Q: The target is a bacterial putative DnaT-like domain-containing protein: MALVIENGKVVPGADSFATAAELVTYATNFGKVIPVDEVAQESLLRRAALQMDAMPWKGKPVNRDQALAWPRVEVKRQGWVLRSDEIPPQIKAGQMALAAEIHADDLIAPETKTGAVVSETVGPISTTFAVASTSVSKPAATRQSYAQFAGLLESSSQVSLVRS

The starting minibinder is: SLEEIYKMIMRPIMRKMQNIEQQARRTARQYMRMIRQTKSPRERKRLIRELRRAIRQFERELRQYFRQMRMLIRLYERLKSQ

Folding the sequences together gives this model.
């Protein structure tokens, strides 16, 4: 099924802020490999939007029954109240960043989901990249998606989001 | 249409990149097994260096395709705006 795009007008049944074509452009500009299949690209965007729904956004939804977490009212960023009839560019960019991050995680995480028996296969790959390169496998707080969301979440610091 | 031609050219490039990504994952898994089995710290460091070299080679290959995709996107946007 084609994506239903939320453009700030509280679109019924919306499941994405960005299109698959926009995701390809984003991935190209930021050097991210994504699936070639458009249906797979759309699935990543839907999964990213779903994860964003769980985030502690500032303000309140425009409509109680709206499909996605954005658009929102009563959101201040850098001292200015954001418009409630549009999607901030950072929200679209953050969704596309998160979609690419989900794809990268799928390359590692799917074997982990088969239980403890798979930990040898997936864990070594993640450990190898962490051991081999400090810049390849980053904590969630340094992910580009969270950088895009800075100032829009109730917590304005990405470091505070990962502290235990 | 212009969009259909764009997608027709873009898909093969993306498929090659996806294949390179899959090759990189297989290579990393193979090296990880060898690293885990090795008891010598010296040999482990050697294997890690080899893995890093292999990953950099895959990244160089991917960079070439990213350049092609960026050029294609720029061309498409220019033609679409006319």
């Amino acid at each position: 099924m084609a994506l239903v795009i939320e453009n700030g007008k509280v679109v019924p049944g919306a499941d994405s802020f960005a299109t698959a074509a926009e995701l390809v452009t984003y991935a190209t500009n930021f050097g991210k490999v994504i699936p070639v299949d458009e249906v797979a690209q759309e699935s990543l965007l839907r999964r990213a939007a779903l994860q964003m729904d769980a985030m502690p956004w500032k303000g309140k939804p425009v409509n109680r029954d709206q499909a996605l977490a954005w658009p929102r009212v009563e959101v201040k960023r850098q001292g200015w109240v954001l418009r409630s009839d549009e999607i901030p560019p950072q929200i679209k960019a953050g969704q596309m960043a998160l979609a690419a991050e989900i794809h990268a995680d799928d390359l590692i995480a799917p074997e982990t989901k088969t239980g403890a028996v798979v930990s040898e296969t997936v864990g070594p790959i993640s450990t190898t990249f962490a051991v081999a390169s400090t810049s390849v496998s980053k904590p969630a707080a340094t992910r580009q998606s969270y950088a895009q969301f800075a100032g829009l979440l109730e917590s304005s610091s990405q470091v505070s989001l990962v502290r235990s | 249409s212009l969009e259909e031609i764009y997608k027709m050219i873009m898909r093969p490039i993306m498929r090659k990149m996806q294949n390179i990504e899959q090759q990189a994952r297989r290579t990393a898994r193979q090296y990880m097994r060898m690293i885990r089995q090795t008891k010598s710290p010296r040999e482990r460091k050697r294997l890690i260096r080899e893995l890093r070299r292999a990953i950099r080679q895959f990244e160089r290959e991917l960079r070439q395709y990213f350049r092609q995709m960026r050029m294609l996107i720029r061309l498409y946007e220019r033609l679409k705006s006319q």

A: Every structure and binding outcome here comes from computation, not measurement.

Q: The binder's second helix rests Ile55 on target Phe129 and Met69 on target Thr28. True or false: p.Ile55Met/p.Met69Ala would cost it some binding.

A: True, predicted binding falls sharply, and the parent stays. No reliable pose emerges. Alanine may be too short to cover Thr28, but either mutation could be responsible.

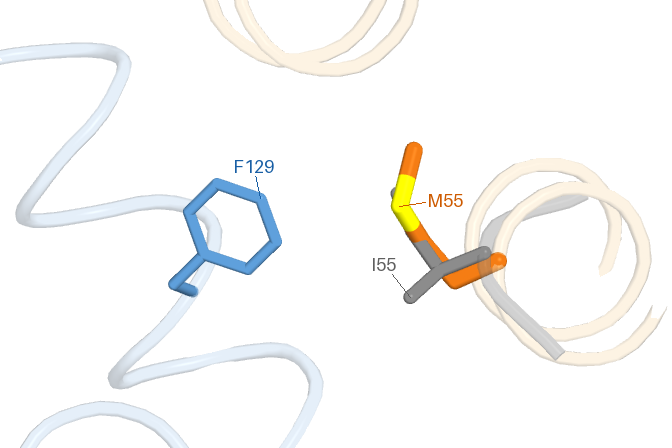
p.Ile55Met near target Phe129, overlaid on the parent's pose, with old side chains gray, new ones orange and target residues blue. Here and below, any dashes link polar atoms that lie close in one sampled model; the text goes by what most predictions agree on, which may be fewer bonds.

Q: Would p.Met69Gln alone, at that Thr28 contact, hurt how the binder sticks?

A: No, it should help, and this mutant becomes the parent. Gln69 still lies against Thr28 and adds a hydrogen bond, though binder Phe66 loses touch with that threonine. An amide of similar reach to methionine probably suits threonine's partly polar surface.

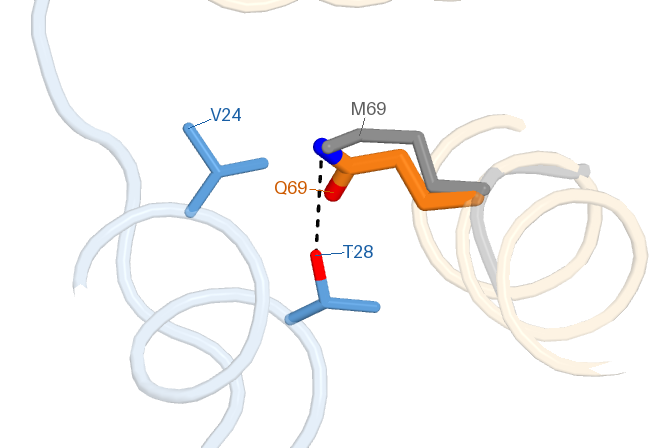
p.Met69Gln with target Val24 and Thr28, the old binder overlaid on the new pose.

Q: Arg25, in the first helix, hydrogen-bonds to the backbone of target Ala104 and Leu107, while Leu62 touches target Val33. Could p.Arg25Glu/p.Leu62Ser boost affinity?

A: No, it likely reduces binding greatly, and no dependable complex is modelled. Glutamate cannot donate arginine's hydrogen bonds, and serine offers little hydrophobic surface; either could matter.

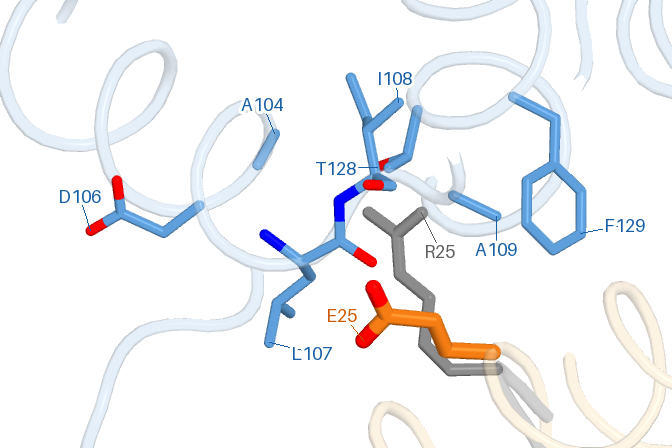
p.Arg25Glu overlaid on the parent's pose, near target Ala104, Leu107 and Ile108.

Q: Glu21 hydrogen-bonds to target His103 and touches Val33 and Leu107, which Arg25 also holds. True or false: p.Glu21Asn/p.Arg25Glu would cost binding.

A: True, the predicted loss is large, with no trustworthy pose. Sharing p.Arg25Glu with the previous mutant makes it a suspect, but it is never tested alone.

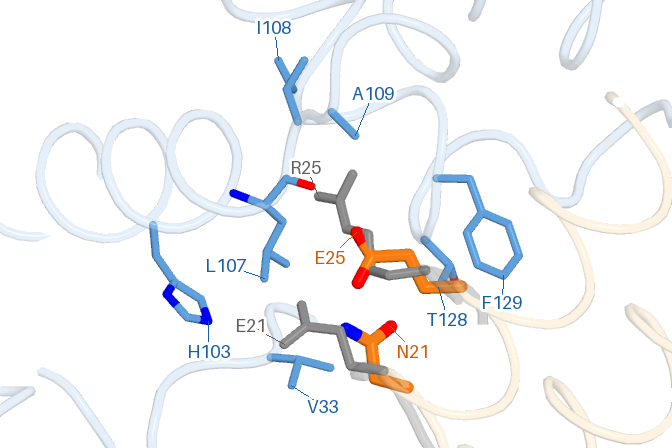
p.Glu21Asn/p.Arg25Glu near target Val33, His103 and Leu107.

Q: Arg11 leans on target Val36, and Glu21 still holds His103. Would p.Arg11Glu/p.Glu21Gln hurt?

A: Yes, it's predicted to hurt badly, and the placement is again uncertain. Reversing the charge at 11 or removing it at 21 might explain this.

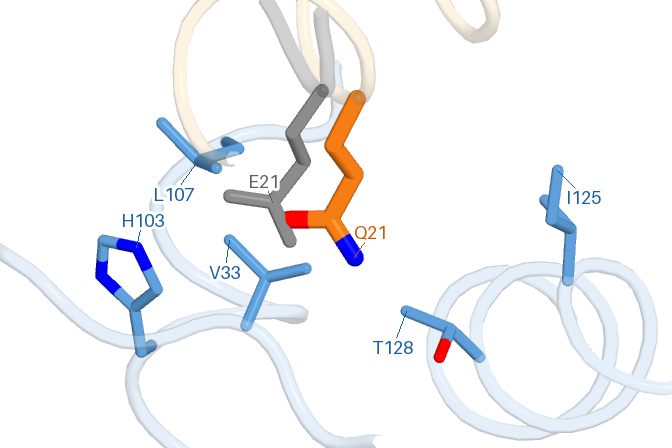
p.Glu21Gln near target Val33, His103 and Leu107.

Q: Could p.Glu21Asp/p.Gln30Arg boost affinity? It shortens that His103 partner and replaces a glutamine with no stable target contact.

A: Yes, it likely boosts binding, and both mutations carry forward. Asp21 touches target Val33 and Phe129 but no longer bonds to His103, and Arg30 finds no lasting partner. Binder Phe66 regains Thr28, while binder Gln18 loses its bond to the Val36 backbone. A shorter acid may fit better, though neither mutation is isolated.

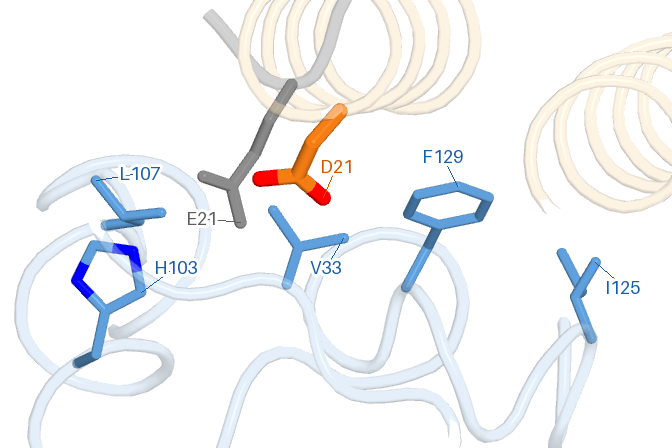
p.Glu21Asp among target Val33, His103, Leu107 and Phe129.

Q: Phe66 lies against target Thr28, Gly31 and Lys32, while Arg33 has no regular partner. True or false: p.Arg33Gln/p.Phe66Tyr would cost binding.

A: True, much of the predicted binding goes, along with any credible pose. Tyrosine's hydroxyl may crowd that stretch of the target, though losing the arginine could also matter.

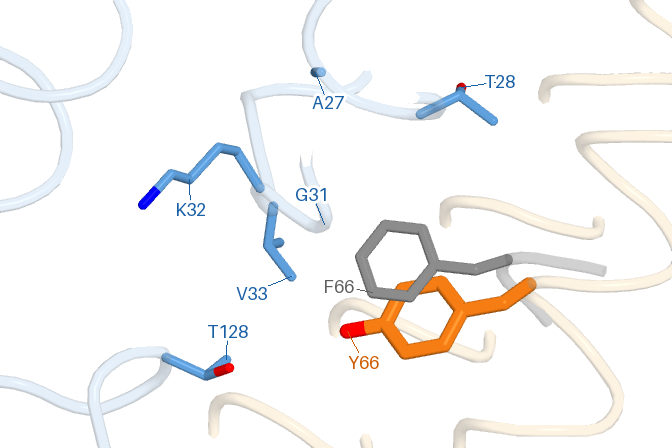
p.Phe66Tyr overlaid on the parent's pose, beside target Thr28, Gly31 and Lys32.

Q: Would p.Gln22Leu/p.Arg52Glu/p.Phe66Asn hurt? Gln22 has no persistent contact, Arg52 bonds to the backbone of target Val122, and Phe66 sits as before.

A: No, it should actually help, and this is the new parent. Leu22 meets target Leu107, Asn66 hydrogen-bonds to the Thr28 backbone, and Glu52 has no stable contact. The binder shifts, giving up contacts from its Ala24 to Phe129 and from its Leu51 and Ile55 to Ile125. The leucine pairing and new hydrogen bond plausibly outweigh those losses, but the credit cannot be divided.

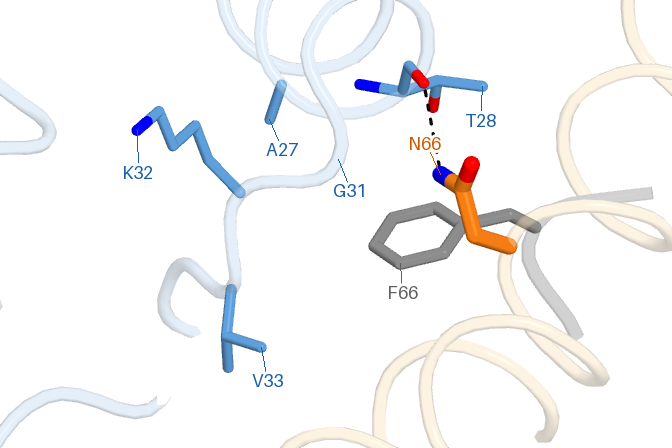
p.Phe66Asn beside target Thr28, Gly31 and Lys32.

Q: Ile48, in the second helix, makes no lasting target contact. Could p.Ile48Glu boost affinity?

A: No, binding likely stays level, so the parent is kept. Glu48 also finds no partner, which may be why the charge is tolerated. The pose moves, and binder Ile55 regains target Ile125.

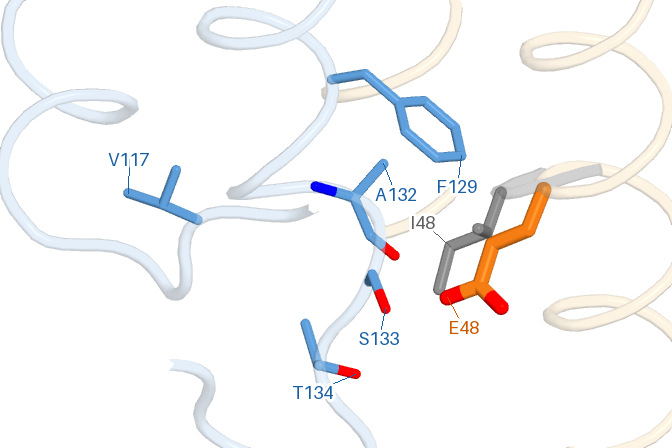
p.Ile48Glu with target Val117, Phe129 and Ala132.

Q: Asp21 now touches only target Val33, and neither Ile48 nor Arg63 engages the target consistently. True or false: p.Asp21Glu/p.Ile48Met/p.Arg63Asn would cost binding.

A: True, predicted binding drops steeply. In a shifted pose, Glu21 recovers His103 and Leu107, Met48 grazes target Thr121, and Asn63 stays free. Binder Gln18 regains the Val36 backbone, but Leu22 loses Leu107. The longer acid may displace that leucine contact, although the other mutations could contribute.

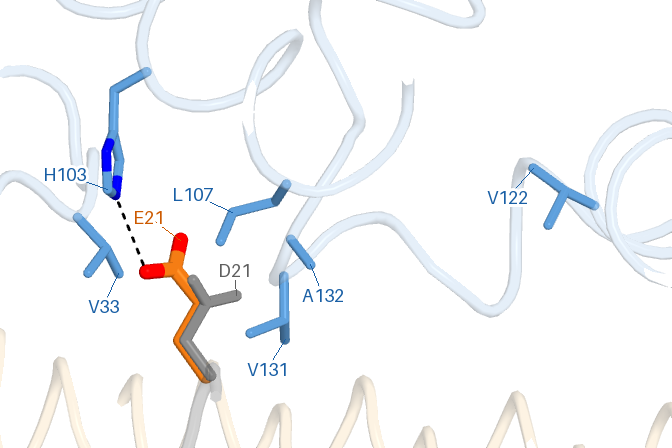
p.Asp21Glu near target Val33, His103 and Leu107.

Q: Leu51 rests on target Phe129, and Ala28 has no firm contact. Would p.Ala28Gly/p.Leu51Asn hurt?

A: No, likely no real effect, and the parent stays. As the binder resettles, its Gly28 brushes Phe129 and its Asn51 brushes target Thr128. The leucine's contact with Phe129 seems dispensable.

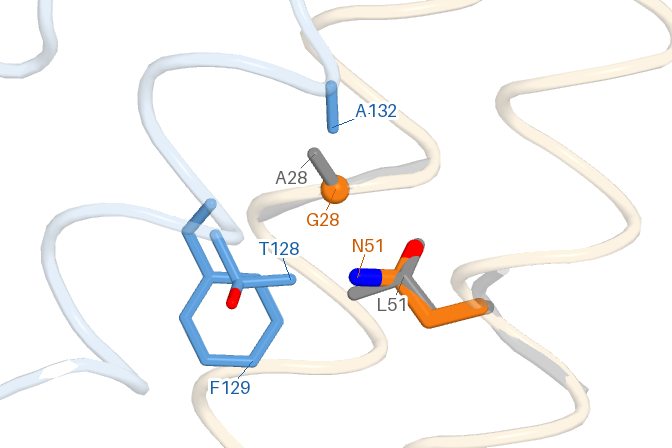
p.Ala28Gly/p.Leu51Asn near target Thr128 and Phe129, the old binder overlaid on the new pose.

Q: Could p.Arg63Lys, replacing an arginine with no stable target contact, boost affinity?

A: No, predicted binding is about level, and the mutation is dropped. The pose shifts, but Lys63 keeps the charge and is equally unengaged, which probably explains it.

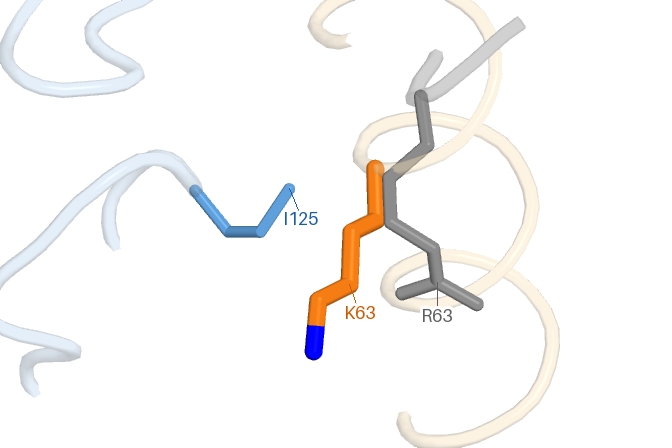
p.Arg63Lys with target Ile125.

Q: Glu52 has no partner, while Ile73 touches target Thr25 and Thr28. True or false: p.Glu52Arg/p.Ile73Asn would cost binding.

A: False; predicted binding is retained, and the parent is unchanged. Arg52 bonds to the backbone of target Pro124, Asn73 keeps only Thr28, and binder Ala24 regains Phe129 as the pose moves. The changes may offset each other, or each may matter little.

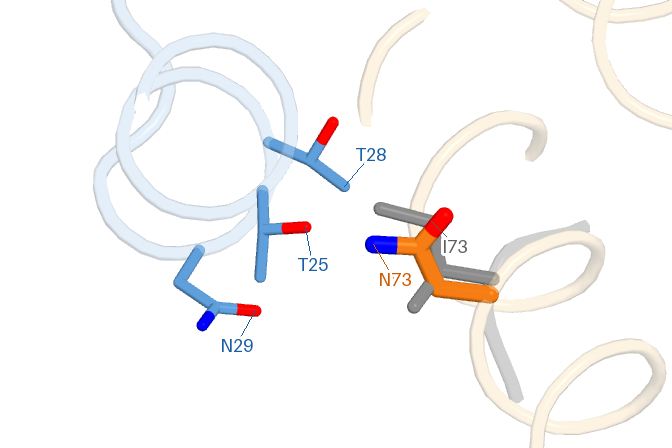
p.Ile73Asn beside target Thr25, Thr28 and Asn29.

Q: Would p.Asp21Ala, at the contact with target Val33, hurt?

A: Yes, it's predicted to hurt greatly. Ala21 only skims Val33 and Leu107. The binder repositions, and new bonds from its Gln18 to His103 and its Arg25 to the Leu107 backbone do not compensate. This single mutation suggests that aspartate's size or charge matters more than its modest contact implies.

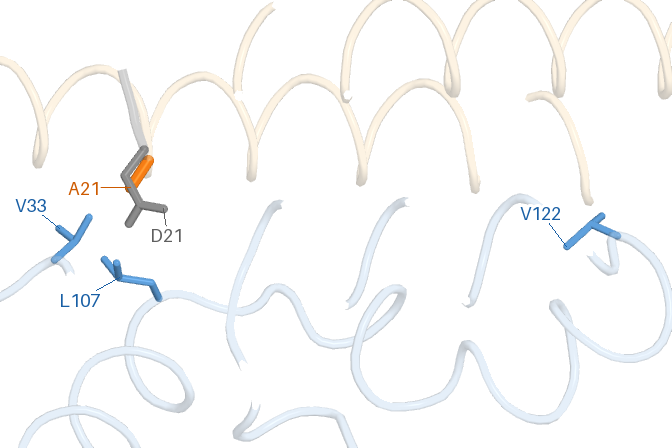
p.Asp21Ala near target Val33, Leu107 and Val122.

Q: Could p.Arg63Tyr, putting a ring in place of that unengaged arginine, boost affinity?

A: No, binding likely stays level, and the parent is kept. Tyr63 finds no lasting partner, so the position seems permissive. A shift brings binder Ala24, Arg25 and Met32 against target Phe129, Ser133 and Val122 respectively, without evident benefit.

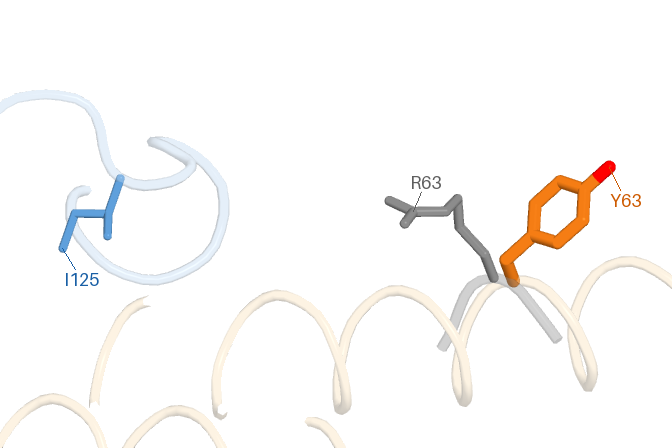
p.Arg63Tyr with target Ile125.

Q: Which design comes out best overall?

A: The one carrying p.Glu21Asp/p.Gln22Leu/p.Gln30Arg/p.Arg52Glu/p.Phe66Asn/p.Met69Gln. It is predicted to bind far better than the start, with a confidently modelled interface: SLEEIYKMIMRPIMRKMQNIDLQARRTARRYMRMIRQTKSPRERKRLIRELERAIRQFERELRQYNRQQRMLIRLYERLKSQ

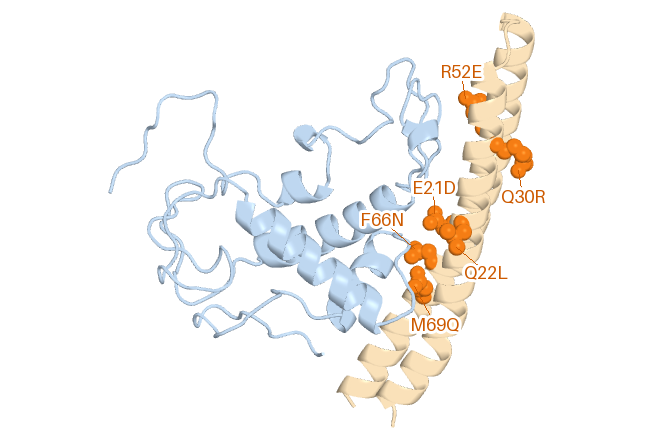
The final complex, target pale blue and binder pale orange, with side chains that differ from the start as orange spheres.

Q: What does this target want from a binder?

A: The predictions favor hydrophobic cover for its valines and Leu107, with hydrogen-bond donors for nearby backbone. On the binder's first helix, Met14 covers target Val24, Ile34 and Val36, Met17 and Asp21 meet Val33, and Leu22 meets Leu107. Arg25 and Arg29 bond to the backbone of Ala104 and Leu107 respectively, and Arg33 forms a salt bridge with Glu111. Several of these are never varied alone, so their individual worth is uncertain.

On the second helix, Leu62 covers Val33, and the predictions favor amides around target Thr28: glutamine at 69 most clearly, and asparagine at 66 as part of a combination. Binder positions 48 and 63 each tolerate some substitution, and 51 and 73 appear flexible too.

Aspartate is favored at 21, and alanine there is the clearest thing to avoid. Returning to glutamate at 21, acids at 11 or 25, serine at 62, tyrosine at 66 and alanine at 69 also warrant caution, though their predicted losses all come alongside other mutations.